A nanobody against the bacterial UPF0235 protein HRbin37_00470

A tyrosine near the N-terminus was the only aromatic residue at this site on the target, the bacterial UPF0235 protein HRbin37_00470. It lay on a strand just after a short loop, in a surface that mixed aliphatic side chains with lysines. The binder was a nanobody, numbered sequentially along its chain. All structures and binding effects described here were predicted from modelled interfaces, and none was measured.

Target sequence: MPDPAEYFITKVIVQPKSTRDEIAGYENETLRVRVTSPPQQGKANERLREVIAREFKIPKSQVKILKGEKTRIKKILIQGITEDLFKSYIAKIAK

Starting nanobody: DVQLVESGGGLVQPGGSLRLSCAASESIFFDETVAWYRQGPGEQRELVAVIDSDGDTLYADSVKGRFTISRDNAKNMVYLLMSNLRPEDTAVYYCNRGNKAPWGQGTQVTVSS

In silico complex, binder last:
């Protein structure tokens, strides 16, 4: 079980109105995430949280927006994962 | 390396307020994230509030609107102002720089009539 006190903070660039929901890459300490939802009314934020939660196999409630609620560039906190686990995932998708 | 020391806990009635303090034994670099955690009886330690180097804050849903984390760069301190306290807030409270050992002894907060 992941330690619920563990967390990782990362910058995210959100690309709304995409054809699919996915983590598209990680460059310059920034996670690029595509979401199918429109950008308005928090829909992109909710979809972002869903995508992250799915990919890291954690509850959506453990993905929190620290800054940038109303912008495409955000800072998020991901509870229940370590930096090593995050980097291991990123290494797989960077191919 | 840098040890963080918690203080300010105590016994309060429901609805009361406390301010917890987090002091370094040496200067904390202001570019570090500091978080408050708590551990209730028989529970795992849980994240309560975070303040990062930019001053951005985040709160657990259970304390949002009642607790305020802040930092005082001149005094090299981080605070947790707890308002409208409830019995379920009873716990040992710890501050830490990202869930890193060693942990301090914590400060006990007890909310009881």
């Amino acid at each position: 079980m992941p330690d619920p006190a563990e967390y990782f903070i990362t910058k995210v660039i959100v690309q709304p109105k995409s054809t699919r929901d996915e983590i598209a890459g990680y460059e310059n300490e920034t996670l690029r995430v595509r979401v199918t939802s429109p950008p308005q009314q928090g829909k992109a934020n909710e979809r972002l949280r869903e995508v992250i939660a799915r990919e890291f196999k954690i509850p959506k409630s453990q993905v929190k927006i620290l800054k940038g609620e109303k912008t495409r560039i955000k800072k998020i906190l991901i509870q229940g994962i370590t930096e090593d686990l995050f980097k291991s995932y990123i290494a797989k998708i960077a191919k | 390396d840098v040890q963080l020391v918690e203080s300010g806990g105590g016994l309060v009635q429901p609805g009361g307020s406390l301010r917890l303090s987090c002091a370094a034994s040496e200067s904390i670099f202001f570019d570090e994230t500091v978080a408050w955690y708590r551990q209730g009886p028989g529970e795992q330690r849980e994240l309560v509030a975070v303040i990062d180097s930019d001053g951005d804050t985040l709160y657990a849903d259970s304390v949002k609107g009642r607790f305020t984390i802040s930092r005082d760069n001149a005094k090299n301190m981080v605070y947790l102002l707890m308002s409208n306290l409830r019995p379920e807030d009873t716990a040992v409270y710890y501050c830490n720089r990202g869930n890193k050992a060693p942990w301090g002894q914590g400060t006990q907060v007890t909310v009881s009539s």

In the starting model, the binder's Thr33 and Leu47 lay against that tyrosine, Tyr7, and binder Leu47 and Val50 met target Leu77. Asp52, Asp54 and Asp56 of the binder's CDR2 formed salt bridges with target Lys75. Framework residues Tyr37 and Gln44, with Asn99 of CDR3, reached the target's loop from Pro4 to Glu6. Every swap was made in the binder, and each mutant was built on and compared with the incumbent, the best design up to that point.

The first mutant, D52I/D56A/T57Y/L58D, altered CDR2. Asp52 had paired with target Lys75, Asp56 had paired with Lys67 and Lys75 while touching Leu66, Thr57 had grazed Leu66, and Leu58 had rested on Lys64 and Leu66. The predicted outcome for binding was a decline. No reliable complex emerged. Removing carboxylates that faced lysines was a plausible cause, but no single swap could be blamed.

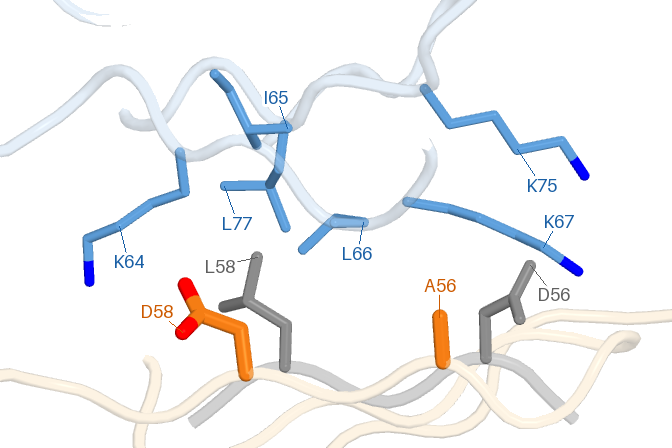
L58D and D56A near target Lys64, Leu66, Lys67 and Lys75, with old side chains gray, new ones orange and target residues blue. In every panel, a dashed line is a polar contact in that particular model; the text follows the consensus of the predictions, so the two can differ.

D52P/T57D/G98A/N99A spanned CDR2 and CDR3. It replaced Asp52 and Thr57 again, along with Gly98, which had brushed target Tyr7, and Asn99, which had touched Ala5 and hydrogen-bonded to Glu6. The combination was predicted to destabilize the complex, and its placement was uncertain. Proline and alanine lacked the polar groups of Asp52 and Asn99, though the separate effects could not be untangled.

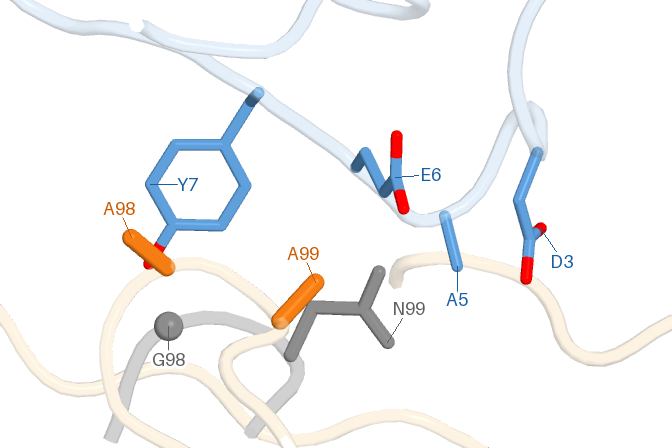
N99A and G98A beside target Ala5, Glu6 and Tyr7.

G98M changed only the CDR3 glycine at the edge of target Tyr7. The computed binding call was weakened relative to the incumbent, still the starting design. With no trustworthy pose to inspect, I could only infer that methionine was too large there, or that the loop needed glycine's backbone freedom.

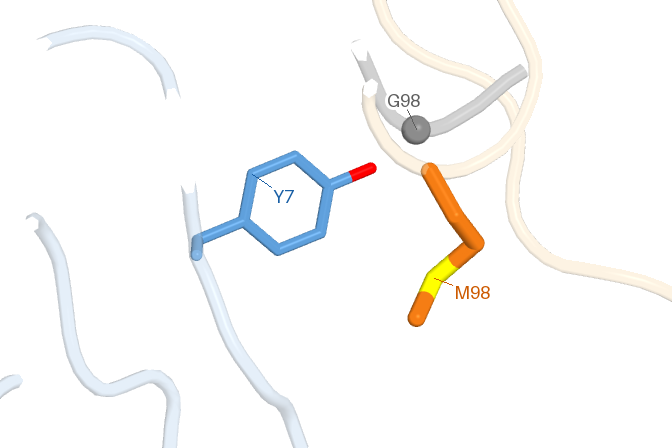
G98M beside target Tyr7.

L58P put a proline in CDR2, where leucine had lain against target Lys64 and Leu66. Predicted binding showed essentially no change, and the incumbent stayed. Pro58 met target Leu66 and Leu77. Binder Leu47 gained a backbone-to-backbone hydrogen bond with Pro4 and contact with Ala5, Val50 shifted from Leu77 to Tyr7, and Asp56 left Leu66. The gains and losses apparently balanced.

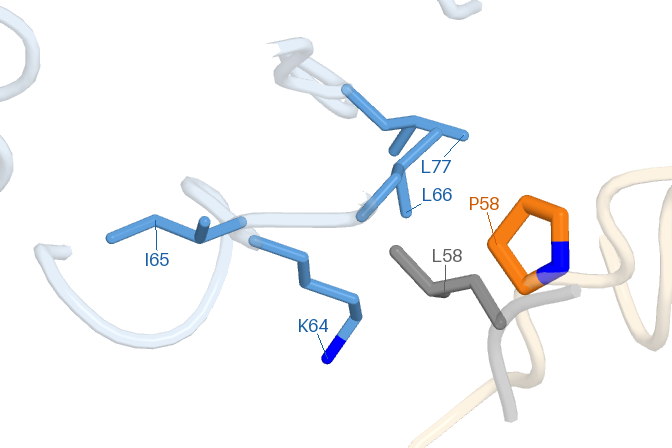
L58P among target Lys64, Leu66 and Leu77.

L58K replaced the same leucine, next to target Lys64 and Leu66, with a long, positively charged side chain. This was expected to destabilize the complex. The model could not settle on an arrangement, but repulsion from the target's lysines was a reasonable guess.

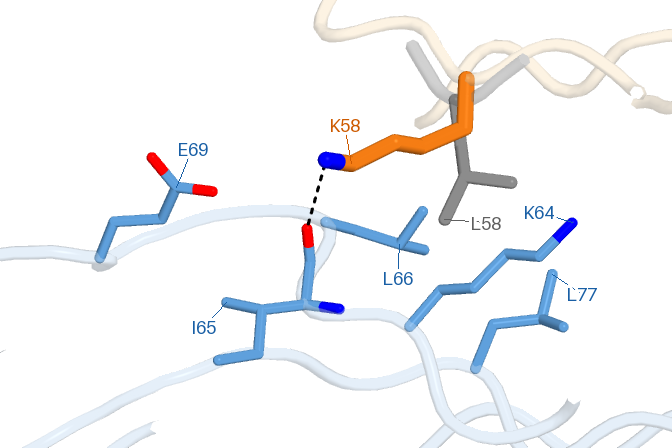
L58K near target Lys64, Leu66, Glu69 and Leu77.

L58G removed the side chain that had covered target Lys64 and Leu66 altogether. Modelled binding improved, and this mutant became the incumbent. Gly58 only skimmed Leu66, and binder Asp56 lost contact with that residue. As with proline, binder Leu47 bonded to the backbone of Pro4 and Val50 reached Tyr7, but this time framework Asp61 also formed a salt bridge with target Lys64. Clearing away the side chain may have let the nanobody settle more favorably against the strands.

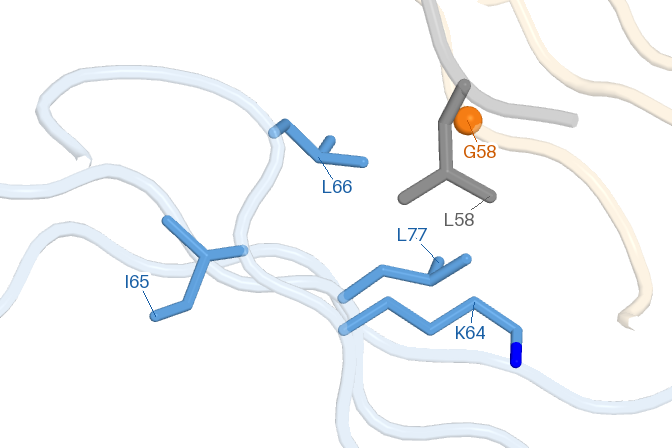
L58G beside target Lys64, Leu66 and Leu77.

G55D added an acid to CDR2 at a glycine that had no consistent partner on the target. The predicted result was no appreciable change, so the swap was dropped. Asp55 found no partner either, suggesting that extra negative charge did little unless it could reach a lysine.

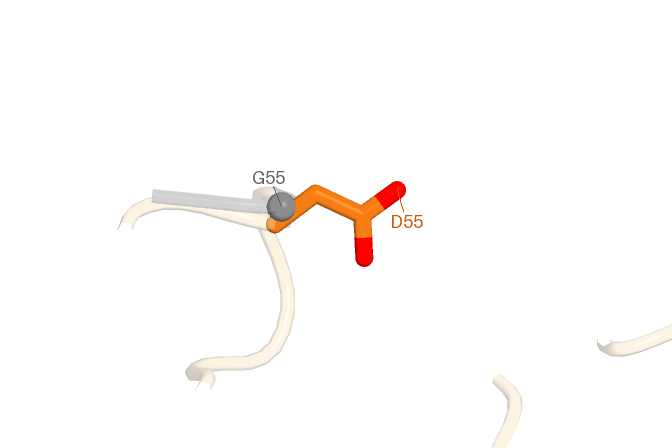
G55D, with no target residue close enough to be drawn.

D52Y exchanged the CDR2 aspartate paired with target Lys75 for an aromatic ring. The swap was predicted to destabilize the complex severely, and no dependable binding geometry was found. Tyrosine could not supply the charge, and its bulk may also have been hard to accommodate.

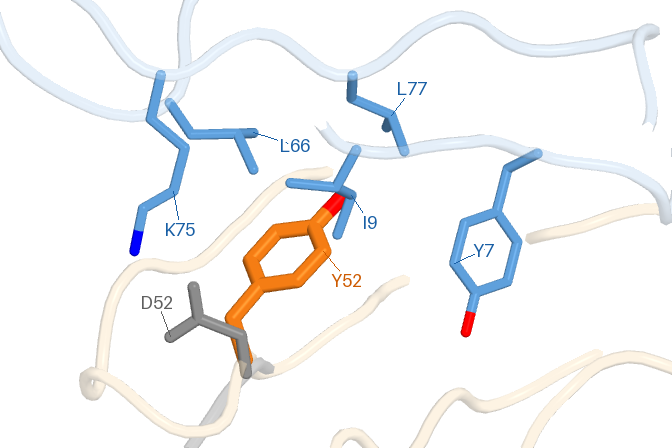
D52Y laid onto the earlier design's pose, with target Tyr7, Ile9, Leu66, Lys75 and Leu77.

V50L enlarged a CDR2 side chain that sat against target Tyr7 and Leu77. The computed call was about level with the incumbent, which kept its valine. Leu50 held those contacts and also reached Ile9. This hydrophobic patch seemed to accept either aliphatic residue without rewarding the larger one.

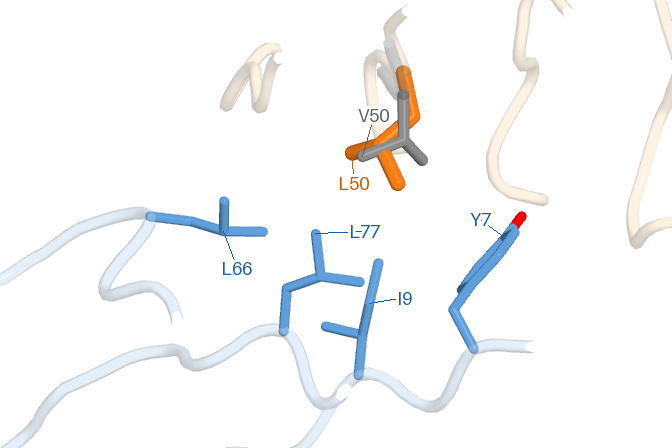
V50L against target Tyr7, Ile9, Leu66 and Leu77.

Y59D replaced a CDR2 tyrosine that had made only glancing contact with target Lys64. The outcome for predicted binding was an improvement, and the swap was carried forward. Asp59 formed a salt bridge with Lys64, plus a hydrogen bond to it involving the backbone. The gain probably came from placing a carboxylate within reach of the lysine's positive amino group.

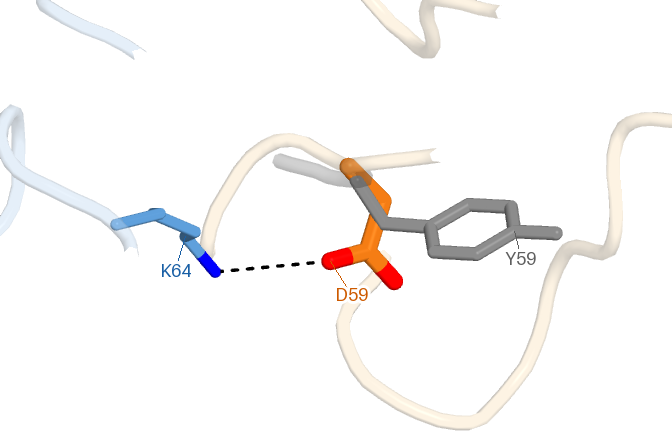
Y59D beside target Lys64.

T57G stripped the side chain from a CDR2 threonine that had lightly touched target Leu66. It was predicted to stabilize the complex and joined the incumbent. Gly57 stayed at the fringe of Leu66. Binder Asp56 regained a salt bridge with Lys67, seen in the starting model but since lapsed, while Leu47 lost contact with target Gln79. A more pliable backbone may have helped the acidic loop fit, although that bridge alone did not establish the cause.

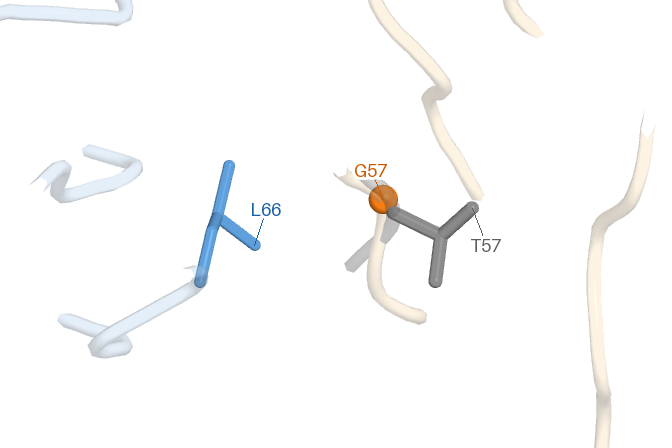
T57G beside target Leu66.

D59Y put tyrosine back in place of the aspartate bonded to target Lys64. Computed binding was greatly weakened relative to the incumbent. Tyr59 merely brushed Lys64 and Gln79. Binder Asp61 took over the salt bridge to Lys64 but lost its contact with target Ser61 and its backbone hydrogen bond to Gln79, and Val50 lost Ile9. Asp59 thus appeared to satisfy the lysine while leaving Asp61 free for other partners.

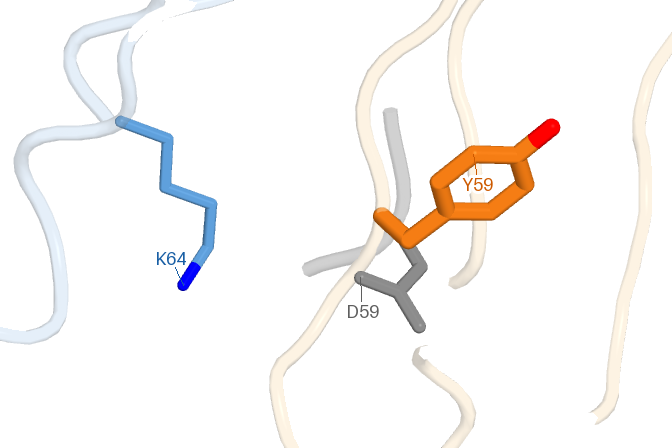
D59Y beside target Lys64.

A35L enlarged an alanine at the end of CDR1 that lay against target Tyr7. Binding was predicted to decline steeply. Leu35 still touched the ring, but binder Val50 lost Tyr7 and Ile9, and Leu47 lost Ala5. The longer side chain probably acted as a wedge, holding its neighbors away from the target.

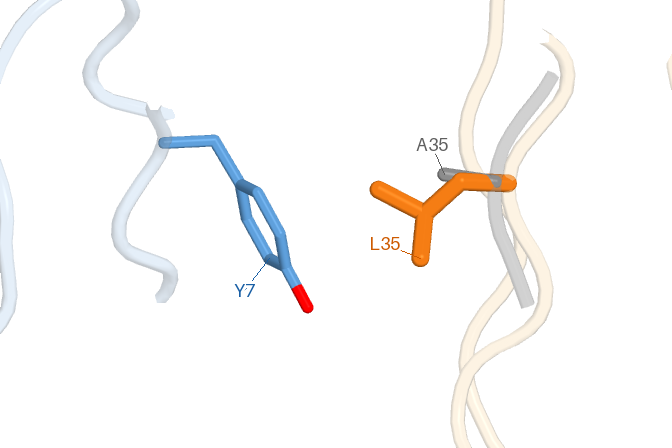
A35L against target Tyr7.

D31L made a CDR1 residue hydrophobic where the aspartate had no lasting contact with the target. The modelled complex was left about as stable as before, and the swap was not kept. Leu31 also stayed clear of the target. The salt bridge from binder Asp56 to Lys67 disappeared with no evident cost, hinting that this pairing was of secondary importance.

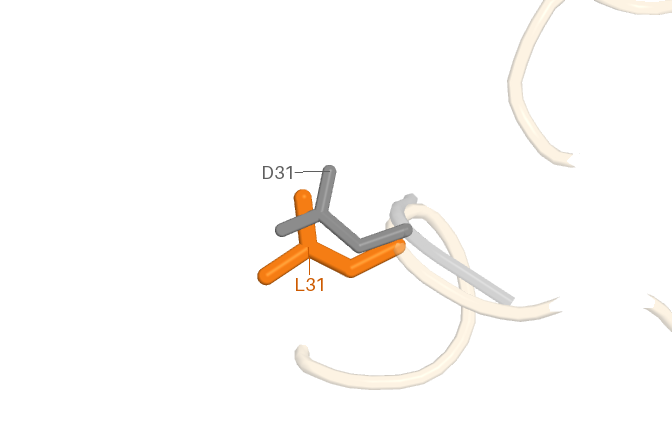
D31L, with no target residue near enough to show.

D59W set a large indole ring where aspartate had paired with target Lys64. The predicted call was much weaker binding than the incumbent's. Trp59 lay against the lysine, but the salt bridge and hydrogen bond were gone. As with tyrosine, an aromatic surface seemed a poor substitute for a complementary charge.

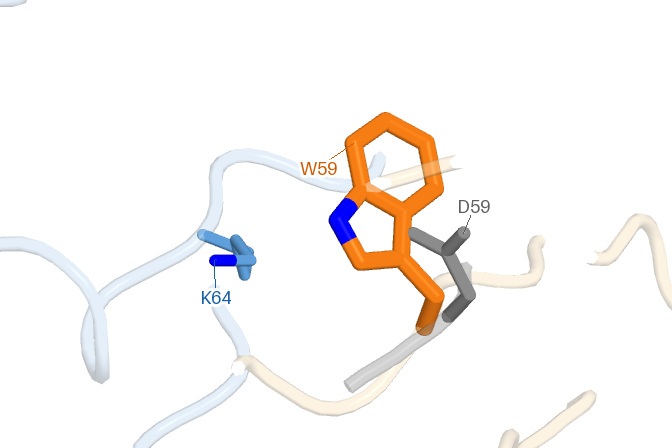
D59W beside target Lys64.

F30H/E32L/A35P/A101P combined changes in CDR1 and CDR3. Of the old residues, only Ala35 had been in regular contact with the target, at Tyr7. Predicted binding improved, and all four swaps entered the incumbent. Pro35 kept the contact with Tyr7, while His30, Leu32 and Pro101 remained off the interface. Proline's compact ring may have fitted where leucine had not, and the prolines may have stiffened the binder. The contacts did not explain the gain, however, and no swap could be credited individually.

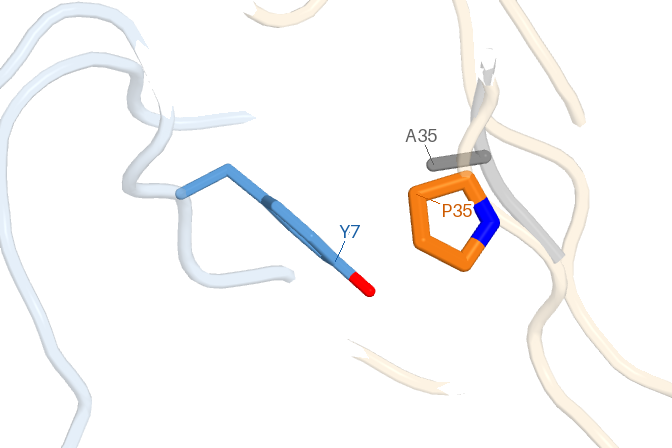
A35P against target Tyr7.

D52G deleted the CDR2 side chain that formed a salt bridge with target Lys75. This was computed to destabilize the complex greatly. Gly52 no longer engaged the target. Since both tiny glycine and bulky tyrosine had fared badly here, the missing carboxylate was a likelier common cause than crowding.

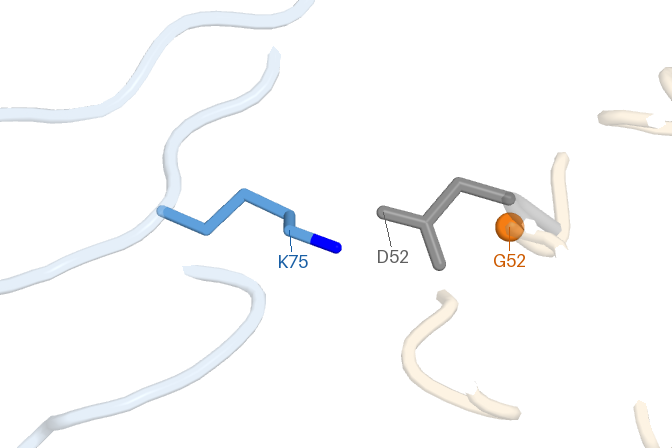
D52G near target Lys75.

D56G removed another CDR2 aspartate, which had lain against target Lys67 and Lys75 and paired with both. Modelled binding weakened relative to the incumbent. Gly56 only grazed Leu66 and Lys67. Binder Asp54 picked up a salt bridge and a backbone hydrogen bond with Lys67, and Asp52 made closer contact with Lys75. This partial cover by neighboring acids may explain why the loss was smaller than with D52G.

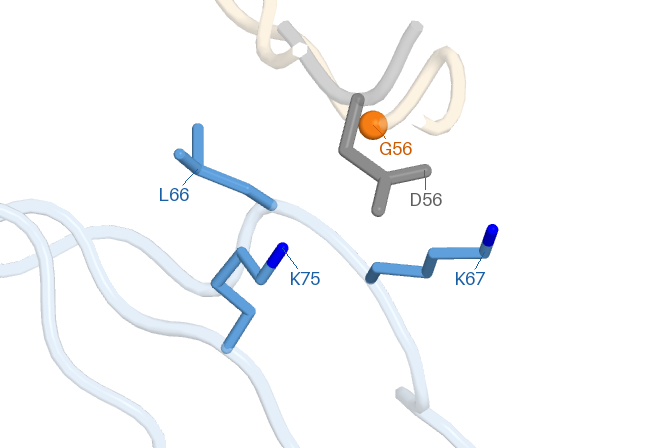
D56G near target Leu66, Lys67 and Lys75.

D59I placed a branched aliphatic residue where aspartate had held a salt bridge with target Lys64. The predicted outcome was a large decline. Ile59 made only marginal contact with Lys64 and Gln79, and binder Asp61 again turned to the lysine, losing its backbone hydrogen bond to Gln79. Tyrosine, tryptophan and isoleucine had all fallen far short of aspartate, which pointed to charge as what this position needed.

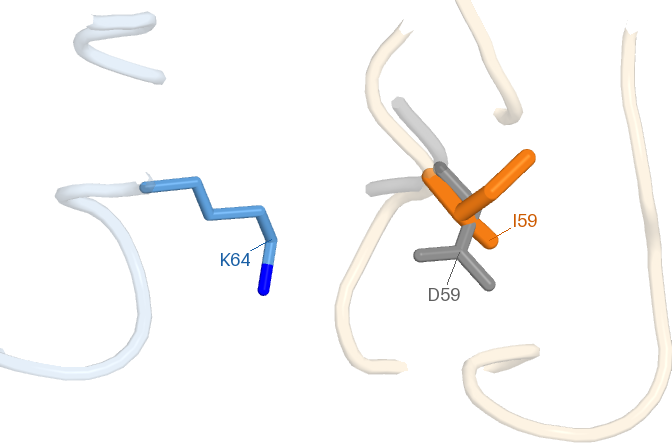
D59I beside target Lys64.

The best design overall was therefore the incumbent carrying F30H/E32L/A35P/T57G/L58G/Y59D/A101P. It was predicted to bind far better than the starting nanobody, and its interface was modelled with confidence.

Final nanobody: DVQLVESGGGLVQPGGSLRLSCAASESIFHDLTVPWYRQGPGEQRELVAVIDSDGDGGDADSVKGRFTISRDNAKNMVYLLMSNLRPEDTAVYYCNRGNKPPWGQGTQVTVSS

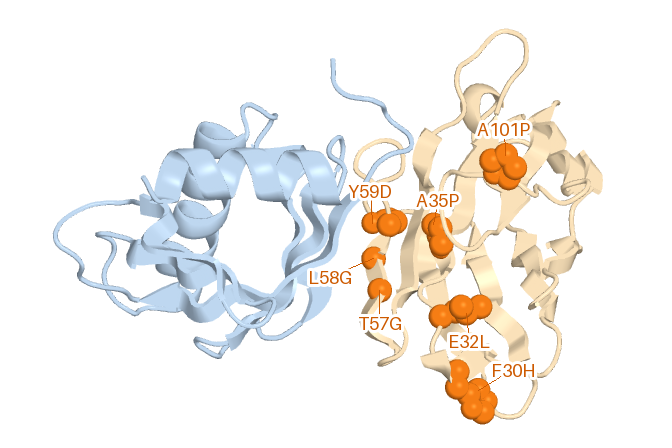
The whole final complex, with the target pale blue, the binder pale orange and side chains that differ from the start shown as orange spheres.

The predictions favored a binder that met the target's lysines with well-placed acids. Asp52 facing Lys75 and Asp59 facing Lys64 mattered most among the acids tested, followed by Asp56 between Lys67 and Lys75. Binder Asp54 also paired with Lys75, and Asp61 hydrogen-bonded to target Ser61 and Gln79. Within this acidic stretch, glycine was preferred at binder positions 57 and 58, beside target Leu66.

Around target Tyr7, the models favored modest side chains: alanine or proline at binder position 35, glycine at 98, and valine or leucine at 50, which also covered Ile9 and Leu77. Binder Thr33, Tyr37, Gln44, Glu46, Leu47 and Asn99 completed the interface along target Pro4 to Tyr7, though none was tested alone. The changes to avoid were uncharged replacements at binder positions 52, 56 and 59, a lysine at 58, and long side chains at 35 or 98. Single swaps out of the target's reach, at 31 and 55, brought no predicted benefit.